The surface covered by the binder on photosystem II extrinsic protein V from Cyanidium caldarium ran from the strands near the N-terminus onto neighbouring helices, mixing charged side chains with nonpolar ones.

Target sequence: IEVAKDTNGGILNIAPEQLKRGKRLFNSHCSSCHVGGITKTNPNIGLDLESLSLATPPRNNLDALVDYMKNPTTYDGSESIAQIHPSIASSDIFPKMRDLSEDDLYAIAAHILTQPQIQAEKWGGGKIYYTKRSM

Starting antibody Fv: VH: EVQLVQSGAEVKKPGSSVKVSCKASGGTSDNYYVSWVRQAPGQGLEWMGAIISKYGITNYAQKFQGRVTITADESTSTAYMELSSLRSEDTAVYYCARLDSPADRNLYWGQGTLVTVSS VL: NFMLTQPHSVSESPGKTVTISCTRSSGNIKSARVQWYQQRPGSAPTTVIYESNYRPSGVPDRFSGSIDSSSNSASLTISGLKTEDEADYYCQSVDFRQSSYIFGGGTKLTVL

Backbone model:
């Protein structure tokens, strides 16, 4: 399973051991709000590749997702949201973040970025779940 | 249980290329991870790169970037490693090592392929 | 990439216990699980420990693995040493930044 390393065209195959760790850490640290790649507090912006690519800066690569987990921002990148989103920078408020090393963040990022190939539309809740129904 | 059989020993001249094959039997997954590892005489194990077979996507160690090409043929359950621009320091035993994705299993190793680079 | 450092050689008498260390140079040893491989002379490596402390089927229970966070290291312990345990031993982990395998330099075990 292929993921982007950075914005410079780097591409990595994720070792199975990294995927296993990332799945475990995602479930223990992220899934309360992001199970299935959704965002329970804002269903319009999930962890699907489209939502990640349209963020500022784009978050559809390993380095950018790791940066987000260190210092999260609004979707347009204009402000820190560390006070309301779990992160390394806000580990005083979100103590589960204290036990995550930088390596752990790369494992979580790998899990997030590989799920679109594994789960397709089911990752991120599908395109219908948070749009206004016609009719 | 997975069994890996590699191609036979080769003697190569500097500047040429070698392509080593690694055929699997007994595996249960059509999507497996194969690493290539080499061992120079009297030296330790050195990771060269890996492939996930189904997608043909590879990672290479920086030392080998640009000289190594790893491929897989899922119809024959065979992975390949090609090393180009051979030098004498590339003389080593080359191993393939496979992890089967559906099992909580150890890494299975091929028997090794000796590649000797001499003029 | 980080490095995994092992002692170059260790020796011990049959029946005794030996411990081989594997120290990670940067980052946290607990971030990625550690594998241990045995390589007898002239043979391909075989796995004796995977995921830091599990044994594959067929590996005697006198082989065990552990992690020590305070020294940032993994250890392979072999109790009840037998002459057949004489081999080279390698630890291996994964660098998640590059998704690459990292091998230790290897340890030659001599059983006197």
């Amino acid at each position: 399973i292929e993921v982007a390393k950075d914005t410079n065209g780097g591409i990595l195959n994720i070792a199975p051991e990294q995927l296993k760790r990332g799945k475990r850490l995602f479930n223990s640290h992220c899934s309360s709000c992001h199970v299935g790649g959704i965002t329970k507090t804002n269903p319009n912006i999930g962890l699907d590749l489209e939502s990640l690519s349209l963020a500022t800066p784009p978050r559809n690569n390993l380095d950018a997702l790791v940066d987000y987990m260190k210092n999260p921002t609004t979707y347009d990148g204009s402000e820190s949201i560390a006070q309301i989103h779990p992160s390394i920078a806000s580990s005083d408020i979100f103590p589960k973040m204290r036990d995550l090393s930088e390596d752990d963040l790369y494992a979580i990022a790998a899990h997030i970025l590989t799920q679109p190939q594994i789960q397709a539309e089911k990752w991120g809740g599908g395109k219908i779940y948070y749009t206004k129904r016609s009719m | 249980e997975v069994q890996l059989v590699q191609s036979g020993a080769e003697v190569k001249k500097p500047g040429s290329s070698v392509k080593v094959s690694c055929k699997a039997s007994g595996g249960t997954s059509d999507n497996y991870y194969v690493s290539w590892v080499r061992q120079a005489p009297g030296q330790g194990l050195e990771w060269m790169g890996a492939i996930i077979s189904k997608y043909g996507i590879t990672n290479y160690a920086q030392k080998f970037q640009g000289r190594v090409t790893i491929t897989a043929d899922e119809s024959t359950s065979t992975a390949y490693m090609e090393l180009s621009s051979l030098r004498s320091e590339d003389t080593a035993v080359y191993y393939c090592a496979r992890l089967d994705s559906p099992a909580d299993r150890n890494l299975y190793w091929g028997q090794g392929t000796l590649v000797t680079v001499s003029s | 990439n980080f490095m995994l450092t092992q002692p170059h050689s260790v020796s011990e008498s049959p029946g005794k216990t030996v411990t081989i260390s594997c120290t990670r140079s940067s980052g946290n040893i607990k971030s990625a699980r550690v594998q241990w491989y045995q390589q007898r002379p002239g043979s391909a490596p075989t796995t004796v420990i995977y995921e830091s402390n599990y044994r594959p089927s067929g590996v005697p229970d006198r082989f065990s693995g552990s992690i020590d966070s305070s020294s940032n290291s993994a250890s392979l312990t072999i109790s009840g040493l037998k002459t057949e345990d004489e081999a080279d031993y390698y630890c291996q982990s994964v660098d998640f930044r590059q998704s690459s395998y990292i091998f230790g330099g290897g340890t030659k075990l001599t059983v006197l």

HC and LC mark the binder's heavy and light chains, and residues without either prefix belong to the target. Numbering is sequential along each chain. Every structure and outcome here reflects a computed picture of the interface, and none was measured at the bench.

Variant 1 made HC I57A, LC S31R and LC F96A in the starting sequence, which had no reliable placement on the target and so no assignable contacts. The set was predicted to be neutral, and the placement stayed uncertain.

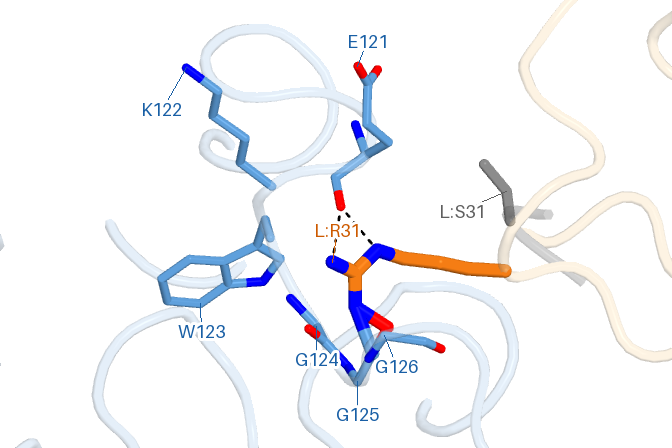
LC S31R near target E121 to G126, with the old binder overlaid on the new pose, the old side chain gray, the new one orange and target residues blue. The close-ups each come from a single predicted structure, whose polar contacts are dashed; the text counts only contacts that most of the models share.

Variant 2 tried LC S31Y alone in CDR-L1. Predicted binding was just as poor, with no interface to interpret.

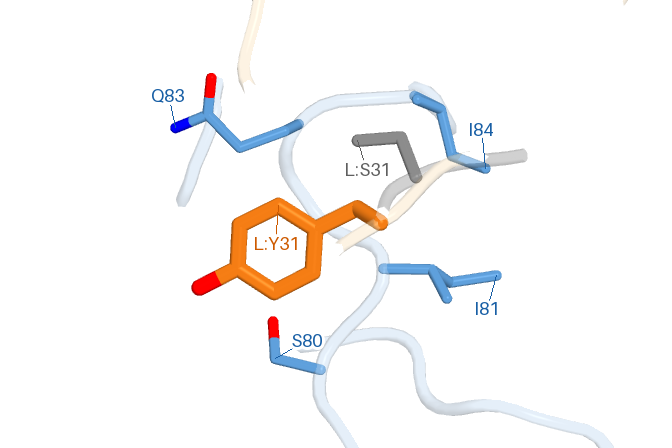
LC S31Y near target S80, I81, Q83 and I84, with the old binder overlaid.

Variant 3 added a positive charge to CDR-L3 with LC V94K. This too was predicted to be neutral and left the pose unresolved.

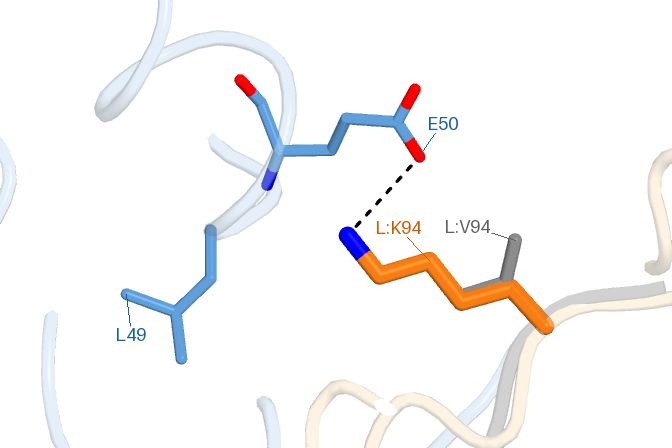
LC V94K near target L49 and E50, with the old binder overlaid.

Variant 4 paired HC I57S in CDR-H2 with HC P102F in CDR-H3. Predicted binding was far stronger, and this became the parent sequence. In the now defined pose, HC S57 lay against E2 and hydrogen bonded through its backbone to N13, while HC F102 rested on P16 and L19. A small residue by the strands and a ring on the nonpolar helix start were both plausible gains, but their shares could not be separated.

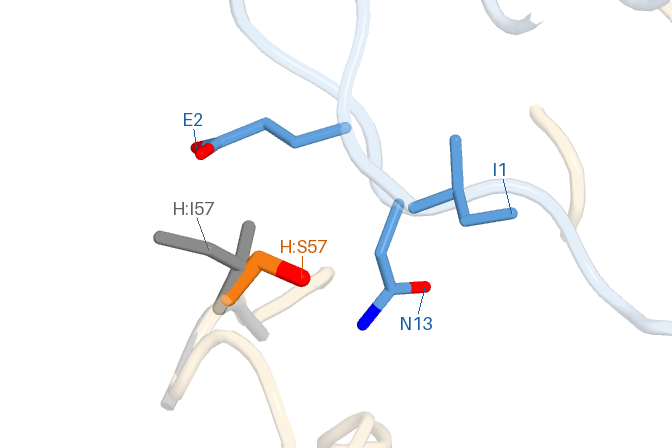
HC I57S with target I1, E2 and N13.

Variant 5 made LC K30Y in CDR-L1, where the lysine only grazed R21. Predicted binding hardly moved. The tyrosine hydrogen bonded to the D99 backbone, apparently to little advantage.

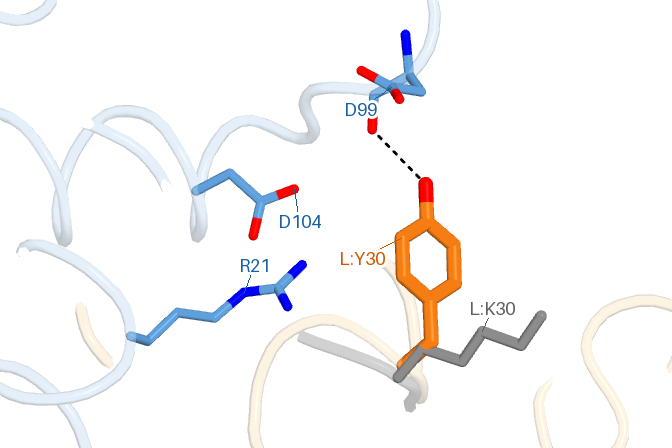
LC K30Y with target R21, D99 and D104.

Variant 6 made LC F96D in CDR-L3. The phenylalanine had nestled among E17, Q18, R21, D103 and A107, its backbone bonded to Q18. The change was predicted to be severely deleterious, and the binder lost its defined pose. Aspartate probably left the space between the helices unfilled while bringing negative charge near E17 and D103.

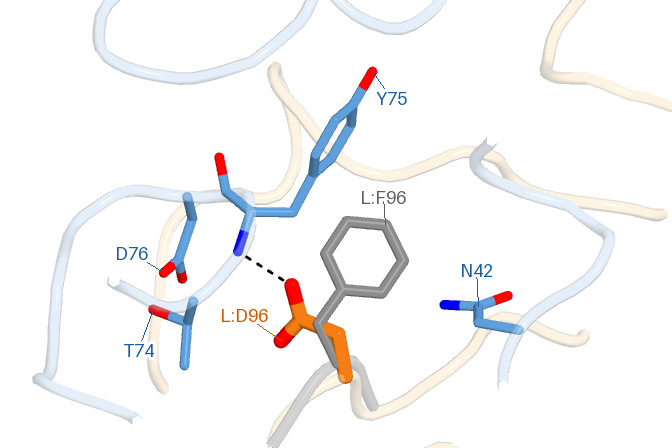
LC F96D near target N42, T74, Y75 and D76, with the old binder overlaid.

Variant 7 combined HC R105L (CDR-H3), LC R33Y (CDR-L1) and LC Q98H (CDR-L3). Both arginines had sat near K20, LC R33 also near R24, and the glutamine had brushed K5 and L12. The combination was predicted to be beneficial and became the parent sequence. HC L105 covered P16, E17 and K20, LC Y33 lay along E17, K20 and R21, and LC H98 stayed peripheral. Trading charge repulsion for packing was the likely gain, although no change was isolated.

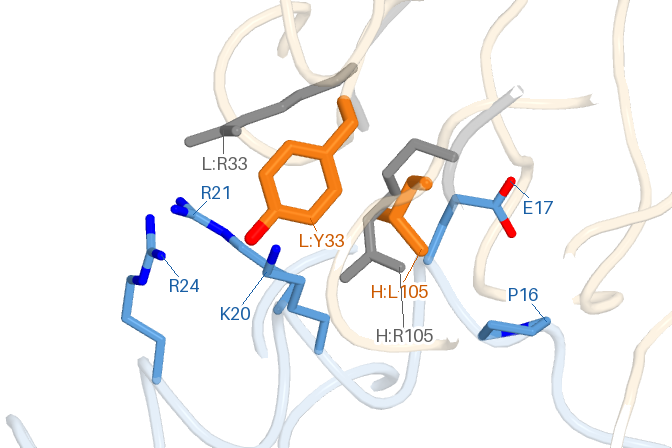
LC R33Y and HC R105L with target P16, E17, K20, R21 and R24.

Variant 8 made LC R97F in CDR-L3, replacing an arginine that formed a salt bridge with E102 and leaned on Y106, but sat close to K5. The prediction was neutral. The ring contacted K5 and Y106, so packing and relief of repulsion may have offset the lost bridge.

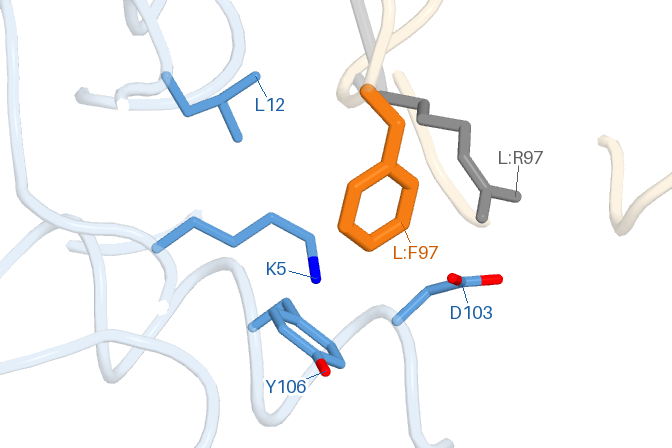
LC R97F with target K5, L12, D103 and Y106, with the old binder overlaid.

Variant 9 made LC S31R. The serine had hydrogen bonded to S101 and D104, and through its backbone to R21. Predicted binding was weaker, even though the arginine reached L25 and formed salt bridges with D99 and D104. Confining a long, flexible side chain beside the like-charged R21 may have cost more than these returned.

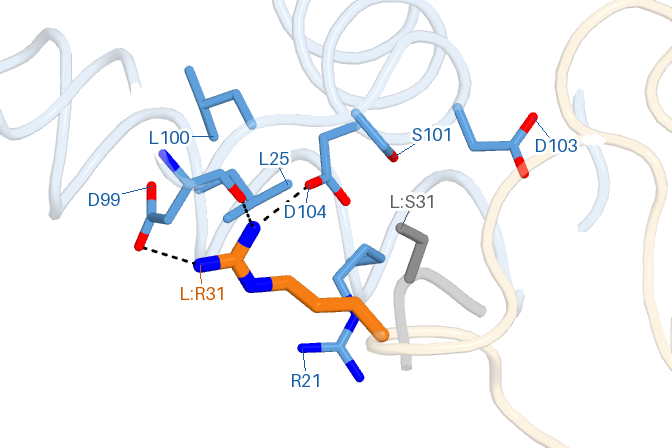
LC S31R with target R21, L25, D99, S101 and D104.

Variant 10 made HC Y55F in CDR-H2, where the tyrosine rested on I1. Predicted binding was essentially unchanged. Phenylalanine kept that contact, suggesting that the hydroxyl was dispensable.

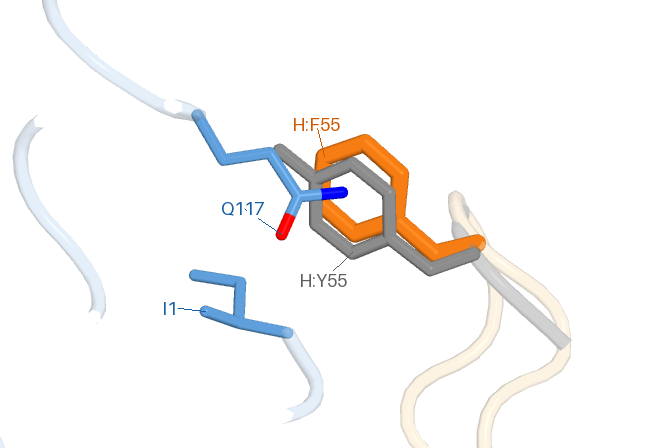
HC Y55F with target I1 and Q117.

Variant 11 joined HC S57I to LC R97K. In the parent sequence the serine hydrogen bonded to N13 and the I1 backbone, and the arginine paired with E102. Together the changes were predicted to be deleterious. Isoleucine kept the packing and backbone bond but lacked the hydroxyl's bonds, and lysine touched only Y106. A branched residue by the strands, the lost salt bridge, or both could have been responsible.

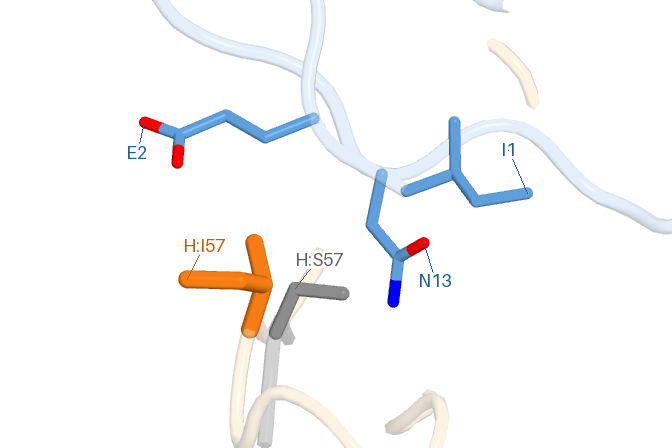
HC S57I with target I1, E2 and N13.

Variant 12 carried HC S57A at the same strand site, HC A103D in CDR-H3 and LC S99T in CDR-L3. HC A103 had bonded through its backbone to K20, while LC S99 had touched I14 and bonded to Q18 and the N13 and A15 backbones. Predicted binding weakened. HC D103 kept its backbone bond, HC A57 lost the hydroxyl's bonds, and LC T99 lost those to A15 and Q18. Threonine's extra methyl may have disturbed a snug polar site, though it was not tested alone.

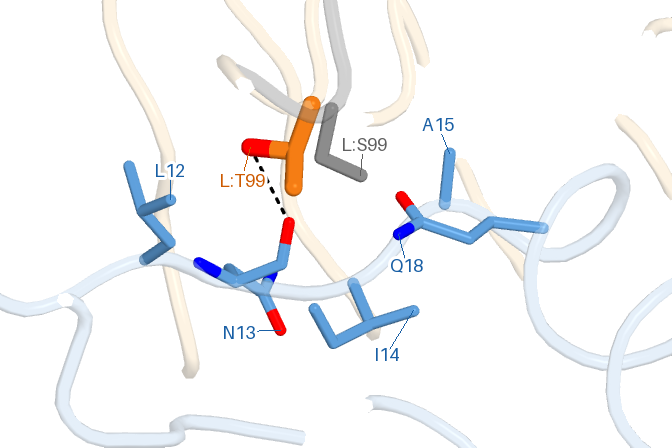
LC S99T with target L12, N13, I14, A15 and Q18.

Variant 13 combined HC A103D, beside K20, with LC S31N, beside S101 and D104, and LC F96W, between the helices. The set was predicted to be neutral. The K20 bond persisted, asparagine bonded to R24 and D104, and tryptophan settled against Q18, D103 and Y106. A larger aromatic and a short amide seemed tolerable, although opposing effects could have cancelled.

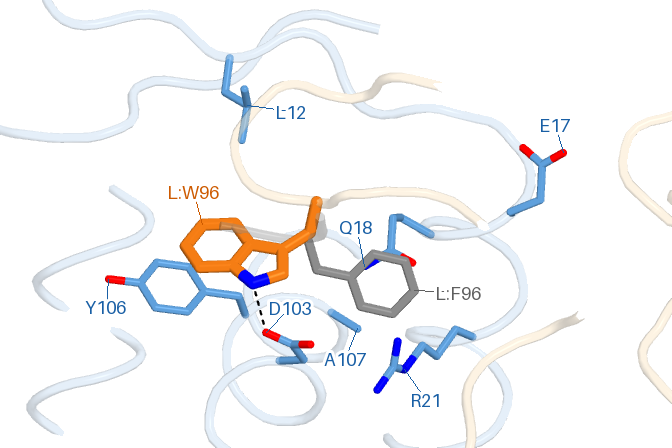
LC F96W with target E17, Q18, R21, D103, Y106 and A107.

Variant 14 made HC Y33I (CDR-H1), HC L99R (CDR-H3) and LC S31H. The tyrosine had covered A15 and P16, the leucine had touched P16, and the serine had bonded to S101 and D104. Predicted binding was much weaker. HC I33 retained only P16, HC R99 left P16 for a salt bridge with E17, and LC H31 reached L25 and D99. Thinner nonpolar cover over A15 and P16 was a plausible cause.

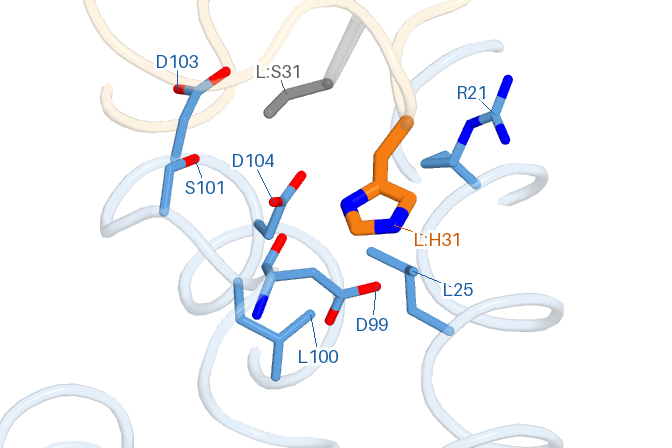
LC S31H with target R21, L25, D99, S101 and D104.

Variant 15 tested HC S57A alone, removing the hydroxyl that bonded to I1 and N13. It was predicted to be neutral. Alanine still touched E2 and N13 and kept the backbone bond, so small size seemed to matter more than the hydroxyl. With HC A103D also tolerated in variant 13, LC S99T became the likeliest cause of the loss in variant 12.

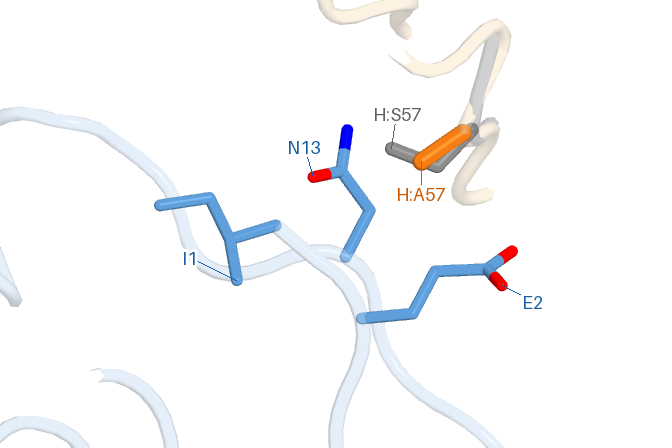
HC S57A with target I1, E2 and N13.

Variant 16 made LC S31Q, again replacing the serine bonded to S101 and D104. The change was predicted to be deleterious. Glutamine bonded to D104 and the D99 backbone, while HC Y55 and HC S57 lost their contacts with I1. The longer side chain may have nudged the whole binder.

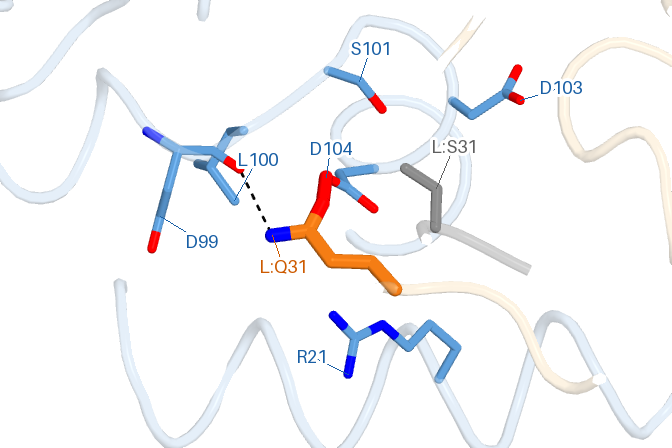
LC S31Q with target R21, D99, S101 and D104.

Variant 17 combined HC F102Y with LC V94L and LC Y101W in CDR-L3. HC F102 had rested on P16, and both LC residues on E17, to which LC Y101 also hydrogen bonded. Predicted binding came out weaker. HC Y102 stayed on P16 and LC L94 touched A15 and E17, but LC W101 found no consistent partner. Losing the tyrosine's bond to E17 was a likely contributor, though not isolated.

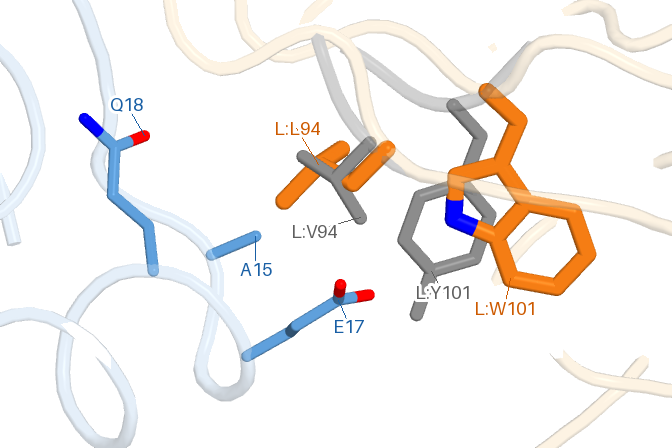
LC V94L and LC Y101W with target A15, E17 and Q18.

Variant 18 tested LC S31H alone at the serine facing S101 and D104. Predicted binding stayed about level. Histidine lay against R21, L25 and D104 and bonded to R21 and the D99 backbone, perhaps compensating for the serine's bonds. This pointed to the HC changes as the main problem in variant 14.

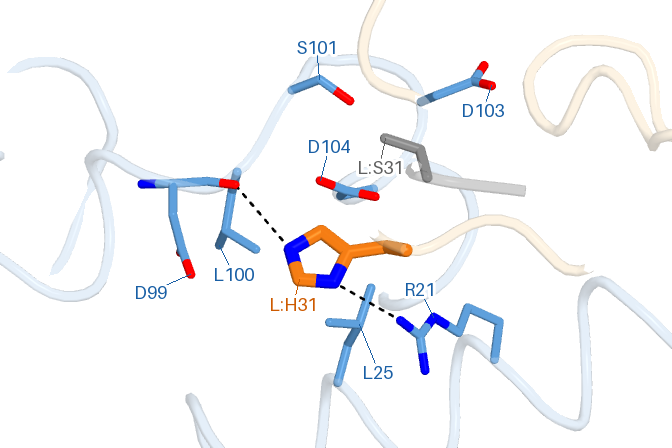
LC S31H with target R21, L25, D99, S101 and D104.

Variant 19 made HC I52T in CDR-H2, where the isoleucine pressed against N13. Predicted binding was stronger, and the change entered the parent sequence. Threonine hydrogen bonded to N13, probably giving that amide a better partner while keeping a branched shape.

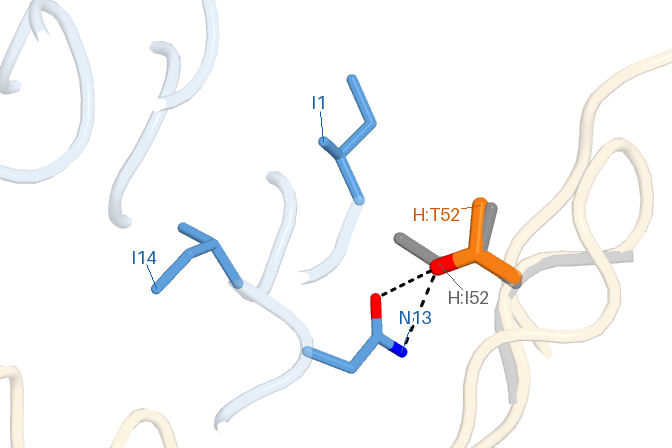
HC I52T with target I1, N13 and I14.

Variant 19 was the best overall, with a confidently modelled interface and far stronger predicted binding than the start. It carried HC I52T, HC I57S, HC P102F, HC R105L, LC R33Y and LC Q98H.

Final sequence: VH: EVQLVQSGAEVKKPGSSVKVSCKASGGTSDNYYVSWVRQAPGQGLEWMGAITSKYGSTNYAQKFQGRVTITADESTSTAYMELSSLRSEDTAVYYCARLDSFADLNLYWGQGTLVTVSS VL: NFMLTQPHSVSESPGKTVTISCTRSSGNIKSAYVQWYQQRPGSAPTTVIYESNYRPSGVPDRFSGSIDSSSNSASLTISGLKTEDEADYYCQSVDFRHSSYIFGGGTKLTVL

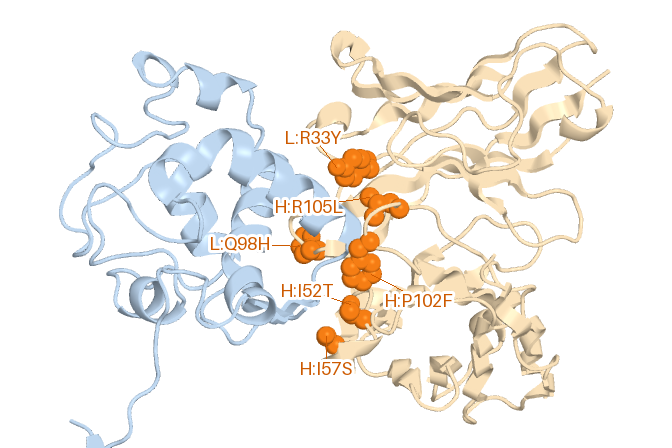
The whole final complex, with the target pale blue, the binder pale orange and side chains that differ from the start as orange spheres.

Against this target, the predictions favored an aromatic residue at LC 96 between the helices, and nonpolar cover around P16 from HC Y33, HC L99, HC F102 and HC L105. Beside K20, they preferred uncharged packing residues at HC 105 and LC 33 to arginines. Near N13 they favored small residues: threonine at HC 52, serine or alanine at HC 57, and probably serine at LC 99. Tyrosine at LC 101 appeared to suit E17. LC 31 accepted serine, histidine and possibly asparagine, while LC 30, LC 97 and HC 55 each tolerated an aromatic replacement. The predictions argued most directly against aspartate at LC 96 and long, flexible arginine or glutamine at LC 31. From combined changes only, they also argued against stripping the cover from P16 or enlarging LC 99 and LC 101.